# Design review: a nanobody against ribosomal protein uL30m

The target was uL30m, a protein of the large mitochondrial ribosomal subunit, from Saccharomycetales yeasts.

Target sequence: MWYRVTQVRSTIGLPKKLRNTALAMGLKKRGNVVYQKVNAANAGQILTLKELVDVQLVDQALTREEERLLRRNPKGYSVEASA

Starting nanobody: QVQLQESGGGLVQAGGSLRLSCAGSGRTGGISRMAWFRQAPGKEREFVSSIDLGDGSAVYRDSVKGRFTIARDNAANAVYLQMNSLKPEDTAVYYCAAYDRRRHRIYWGQGTQVTVSS

Backbone model:
């Protein structure tokens, strides 16, 4: 099991502790994705960043290239979801 | 939550064809791309193909270009992988993946086994 962690907000203007925690995980800018093994230490780091990240539990970690190939931006607008 | 269900796998002779399907259900409205990955026993998982659901543009790994074709059906939230001229090295569990760009989430299917005998 892995945490898939996506940075959804910028760290600009935030306390040094939050910026350093994000950098230590490899999160440099909005849109960055990192994978962390599920354990108590990684869960604690993620909780520190809860307002800046989206977290998804996944069975497999992707490489950076696989993430890029899956996430390429479309040319058009996104379709809005309704529940 | 989005659920993905693969189908169409099986045993086929070298040179044969199979068509894989992956249907999405649930909260699918934010999904912008769908893809196929595969994993053979003892090997690392590898990208096979992806398709943009907006414009239909497709990407293929080099080893399957000309043999595999990915196609979409946006009304069904589904993708298909037509696999022709199959080789024993195509033997793997094939996984469907979907990326929801709006929610920043990926979803995986459970996989379907493809076995190509010589």
């Amino acid at each position: 099991m892995w945490y898939r962690v996506t940075q959804v907000r910028s760290t600009i203007g935030l306390p040094k502790k939050l910026r350093n925690t994000a950098l230590a995980m490899g999160l440099k800018k909005r849109g960055n994705v990192v994978y962390q093994k599920v354990n108590a230490a990684n869960a604690g780091q993620i909780l520190t960043l809860k307002e800046l990240v989206d977290v998804q539990l996944v069975d497999q970690a992707l490489t950076r290239e696989e993430e890029r190939l899956l996430r390429r931006n479309p040319k058009g607008y996104s379709v809005e979801a309704s529940a | 939550q989005v659920q993905l269900q693969e189908s169409g796998g099986g045993l086929v002779q070298a040179g044969g064809s199979l068509r894989l399907s992956c249907a999405g259900s649930g909260r699918t409205g934010g999904i912008s791309r769908m893809a196929w990955f595969r994993q053979a026993p003892g090997k690392e998982r590898e990208f096979v193909s992806s398709i943009d659901l907006g414009d239909g543009s497709a990407v293929y790994r080099d080893s399957v270009k000309g043999r595999f074709t990915i196609a979409r059906d946006n009304a069904a939230n589904a993708v298909y992988l037509q696999m022709n001229s199959l080789k024993p090295e195509d033997t793997a569990v094939y996984y469907c993946a979907a990326y929801d760009r709006r929610r920043h989430r990926i979803y995986w299917g459970q996989g379907t086994q493809v076995t190509v005998s010589s």

The site combined strand residues, including Arg4, Thr6 and Asp54 to Gln56, with a helix-and-loop stretch from Gln60 to Lys75. Numbering runs sequentially along each chain, without an antibody scheme. All structures and binding outcomes here were computed, not measured. Each step made substitutions in the parent, the best nanobody so far.

## The CDR3 face and its surroundings

Step 1 was R33T/R105P/I106V. Binder Arg33 lay against target Arg71 and Arg72, Arg105 formed a salt bridge with target Asp54, and Ile106 touched target Arg4 and Leu70. When these substitutions were introduced, the predicted complex was far weaker. No reliable pose emerged. Proline may have distorted CDR3 as well as removing the salt bridge, but no substitution was isolated.

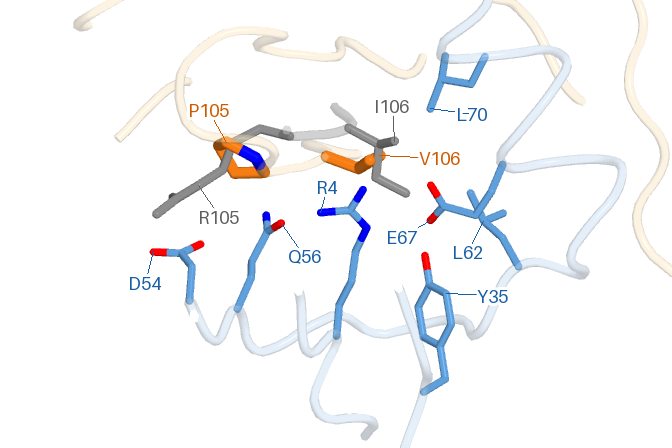
I106V and R105P near target Arg4, Asp54, Gln56 and Leu70, with old side chains gray, new ones orange and target residues blue. Only one of the repeated predictions is pictured each time, with dashes for its possible hydrogen bonds; the text goes by what most predictions agree on, which may be fewer bonds.

Step 2, Y99T, replaced a ring resting on target Leu70 and Arg71. The thing to know about Y99T is that it weakened the modelled interaction. The pose shifted and threonine hydrogen-bonded to the Leu70 backbone, apparently a poor exchange for the ring's broad surface.

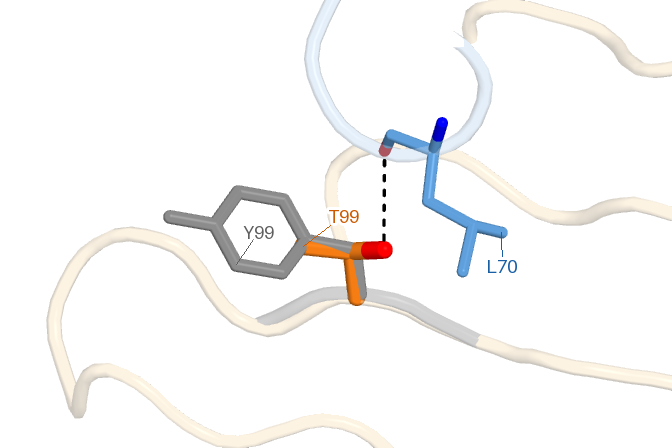
Y99T beside target Leu70, with the old binder laid onto the new pose.

Step 3 was G29S/H104S/Y107W. Of the old residues, only His104 steadily engaged the target, touching Thr6 and Val8 and bonding through its backbone to Arg4. The computed verdict was detrimental. Ser104 kept the backbone bond but lost the other contacts, a plausible cause, though the two substitutions outside the interface may have contributed.

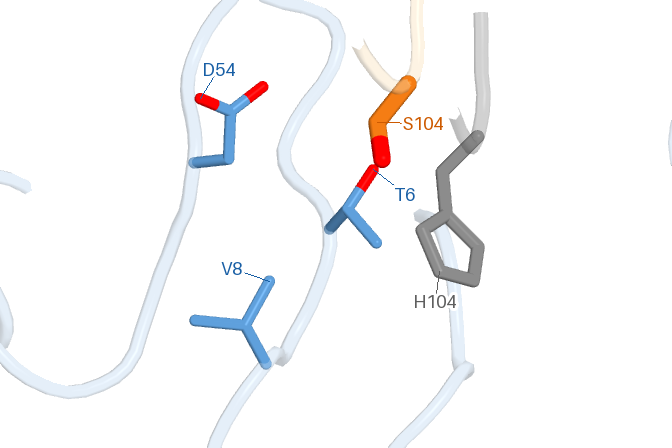
H104S near target Thr6, Val8 and Asp54.

Step 4 was D55W/R103M/I106T. Binder Asp55 had no steady contact, Arg103 grazed target Asp54, and Ile106 touched target Arg4 and Leu70, with a backbone bond to Gln56. Predicted binding stayed about level. The pose shifted, but threonine kept isoleucine's contacts, suggesting that a smaller branched residue could serve there.

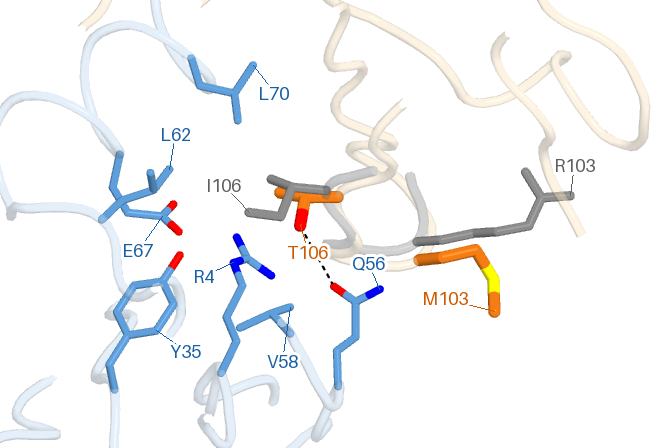
I106T and R103M, with target residues including Arg4, Gln56 and Leu70.

Step 5, G29N, altered a CDR1 glycine with no lasting target contact. Upon G29N, the modelled complex formed about as readily. Asparagine found no partner either, and the starting design remained the parent.

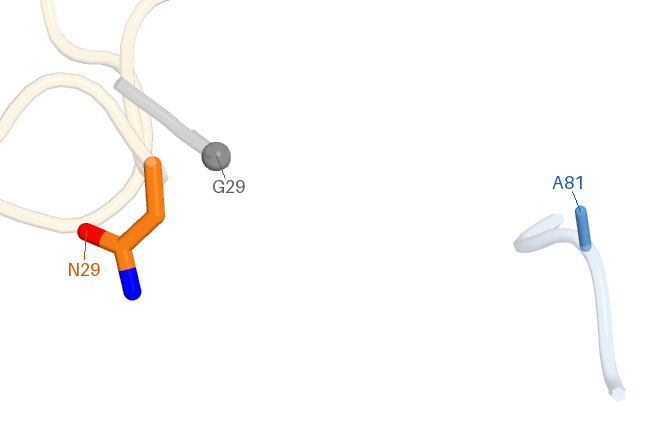
G29N with target Ala81.

## Target Arg72, Pro74 and the facing loops

Step 6, S57E, changed a CDR2 serine that made no steady contact. This substitution improved predicted binding and was carried forward. Glu57 lay against target Arg72 and Pro74 and formed a salt bridge with Arg72, while binder Arg101 gained contacts with Arg72 and Asn73. The longer, acidic side chain probably helped by reaching a positive charge that otherwise sat close to the binder's own Arg33.

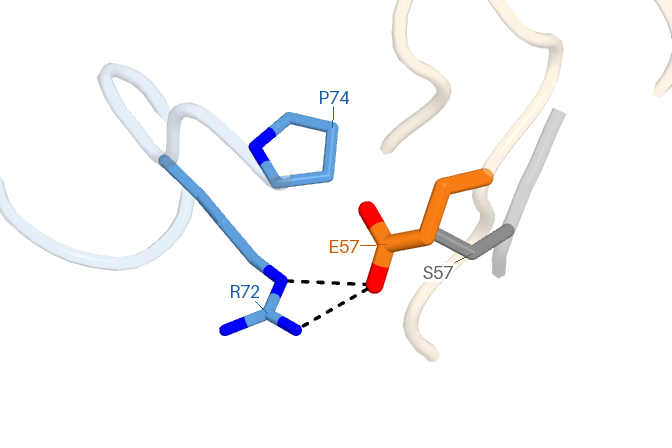
S57E beside target Arg72 and Pro74.

Step 7 was R33Q/V59Q/R105Q. Binder Arg33 hydrogen-bonded to the backbones of target Leu69 and Arg72, Val59 touched Arg72, and Arg105 bonded to target Asp54 and the Val55 backbone. With all three glutamines, the predicted complex was far weaker. Gln33 lost the Leu69 bond, and Gln105 retained only contact with target Gln56. Losing the Asp54 salt bridge was a likely cost, though not separable from the rest.

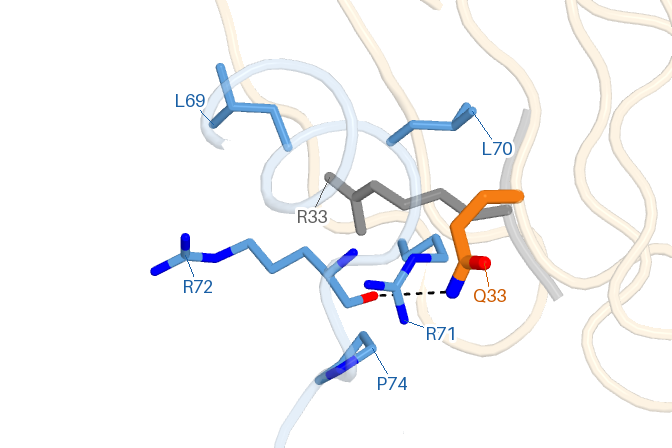
R33Q facing target Leu69 to Arg72 and Pro74.

Step 8, R33F/A35D/D55I, replaced that same Arg33, along with binder Ala35 and Asp55, which brushed target Leu70 and Pro74 respectively. The combination greatly weakened the predicted interaction, leaving no trustworthy pose. Phenylalanine could not supply arginine's side-chain hydrogen bonds, and aspartate may have put a charge against the nonpolar Leu70; either could have mattered.

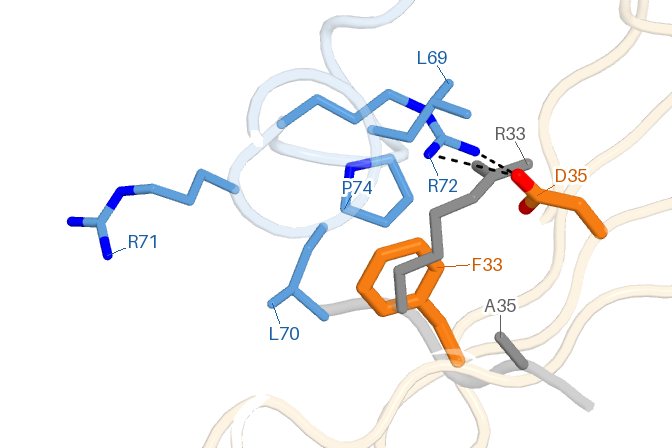
R33F and A35D near target Leu69 to Arg72 and Pro74.

Step 9, R102E, reversed the charge of a CDR3 residue without a steady partner. The computed verdict was inconsequential. Glutamate also stayed clear of the target, so charge there seemed to matter little.

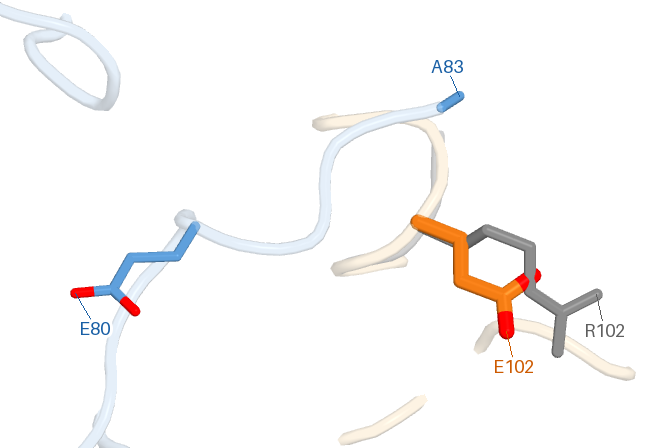
R102E with target Glu80 and Ala83.

Step 10, D52N, neutralized an aspartate lying against target Pro74. Predicted binding held roughly steady, and the parent was retained. Asparagine kept the contact, which probably depended more on shape than charge, although binder Arg101 lost its bond to the Arg72 backbone.

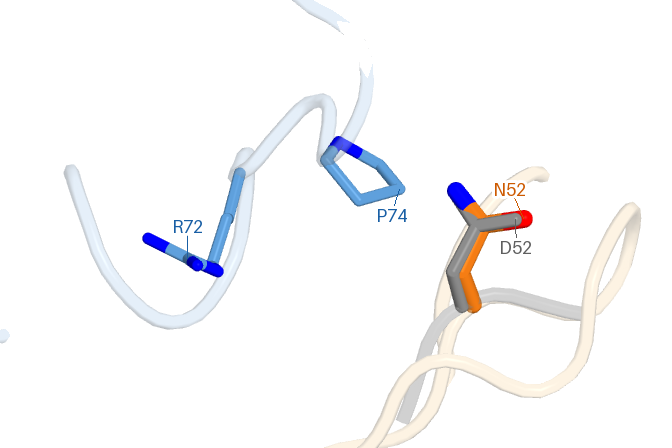
D52N near target Arg72 and Pro74.

## The target's strands

Step 11, H104N, replaced the histidine that touched target Thr6 and Val8. Upon H104N, the modelled complex formed more readily, and this variant became the parent. Asn104 kept the backbone bond to target Arg4 and added hydrogen bonds to Arg4, Thr6 and Asp54. An amide both donates and accepts, and it apparently fitted this polar cluster better than the ring, with a reach that serine had lacked.

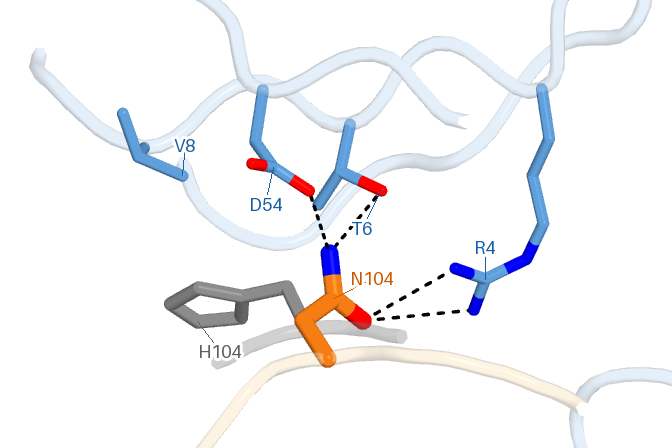
H104N among target Arg4, Thr6, Val8 and Asp54.

## Leu70 to Lys75 and the surrounding contacts

Step 12, D55E, lengthened a binder aspartate that only skimmed target Pro74. This left predicted binding essentially unchanged. Glu55 reached Pro74 and Lys75 but made no salt bridge, and the added contact was not enough to displace the parent.

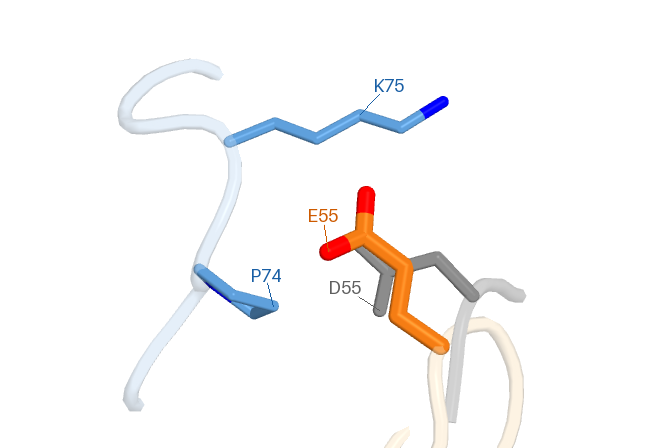
D55E beside target Pro74 and Lys75.

Step 13, R33V, removed the binder arginine lying against target Arg72, and with it a close pairing of like charges. When R33V was introduced, the predicted complex was weaker. Valine touched target Leu70, while binder Asp52 and Glu57 lost Pro74 and Val59 lost Arg72. Arginine's length may have helped seat CDR2, outweighing any repulsion.

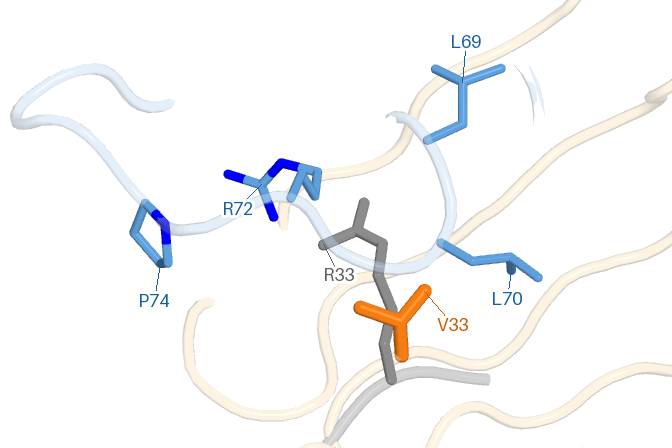
R33V near target Leu69, Leu70, Arg72 and Pro74.

Step 14, G54P, changed a CDR2 glycine that had no regular contact. It left the modelled interaction much as it was and was not kept. Proline also stayed off the target, and the loop apparently tolerated its rigidity.

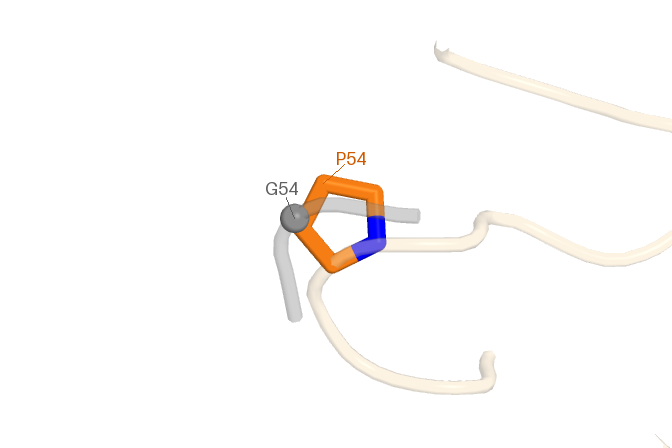
G54P, with no target residue close enough to be drawn.

Step 15 was G30S/Y99D/N104H. Binder Gly30 had no steady contact, Tyr99 covered target Leu70 and Arg71, and Asn104 bonded to the strand cluster. The computed verdict was strongly detrimental. Asp99 still touched both residues and gained a salt bridge with target Arg4, but His104 lost asparagine's extra hydrogen bonds, and binder Arg101 left target Arg72 and Asn73. Reversing step 11 and removing the aromatic ring probably both contributed.

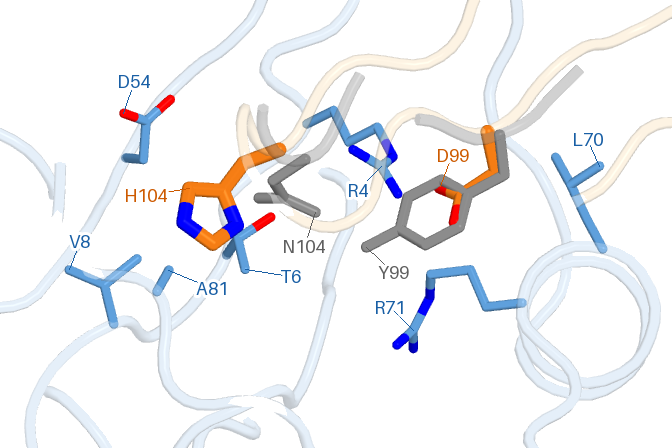
N104H and Y99D, with target residues including Arg4, Thr6, Asp54, Leu70 and Arg71.

Step 16 was G54P/D55T/A58L. Binder Gly54 and Ala58 had no steady contacts, and Asp55 lightly met target Pro74. Predicted binding rose, and all three were kept. Thr55 rested against target Lys75, Pro54 grazed it, and Leu58 made no steady contact. Elsewhere, binder Arg33 gained target Leu70, and Arg45 bonded to target Ala61 and Glu66, though those Arg45 bonds had also appeared in weaker variants. Since G54P alone was neutral, the gain presumably required Thr55 or Leu58, perhaps through a reshaped loop.

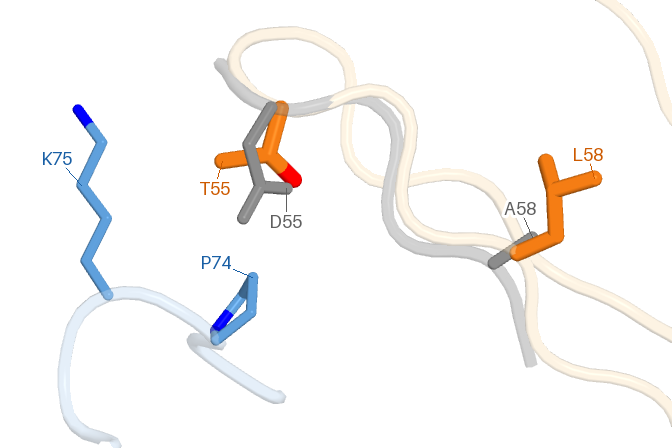
D55T and A58L near target Pro74 and Lys75.

## What the predictions favor

The best design overall carried G54P/D55T/S57E/A58L/H104N. Its predicted binding was far better than the start's, and its interface was modelled with confidence.

Final nanobody: QVQLQESGGGLVQAGGSLRLSCAGSGRTGGISRMAWFRQAPGKEREFVSSIDLPTGELVYRDSVKGRFTIARDNAANAVYLQMNSLKPEDTAVYYCAAYDRRRNRIYWGQGTQVTVSS

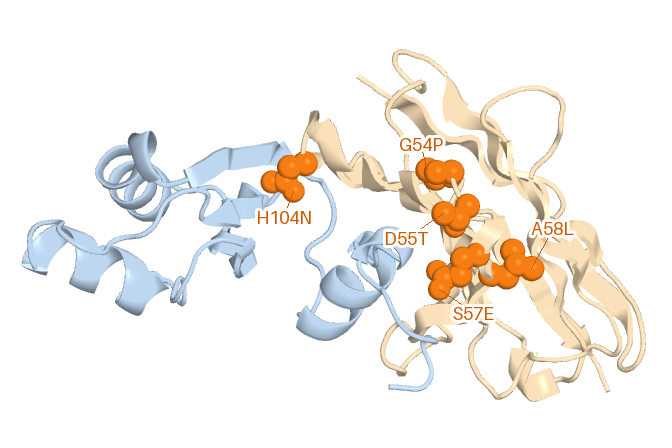
The final complex, with the target pale blue, the binder pale orange and side chains differing from the start as orange spheres.

The predictions favored an acidic side chain at binder position 57 to pair with target Arg72, and an amide at 104 for target Arg4, Thr6 and Asp54. Around target Leu70 to Arg72, they favored keeping the aromatic Tyr99 and the long Arg33. Binder Arg105, paired with target Asp54, also looked worth preserving, though it was only replaced in combinations.

Binder position 106 suited a branched residue against target Leu70, and the Pro54, Thr55 and Leu58 set was favored as a group. Framework Phe37, Arg45, Phe47 and Trp108 covered the target's Gln60 to Leu69 stretch but were never varied. Substitutions at binder positions 29, 52 and 102 changed little.

The predictions argued against shortening binder residues 33 or 99, returning histidine to 104, or combinations that removed the charge at 105. Relieving a like-charge pair or adding a polar bond did not pay when it cost an established contact.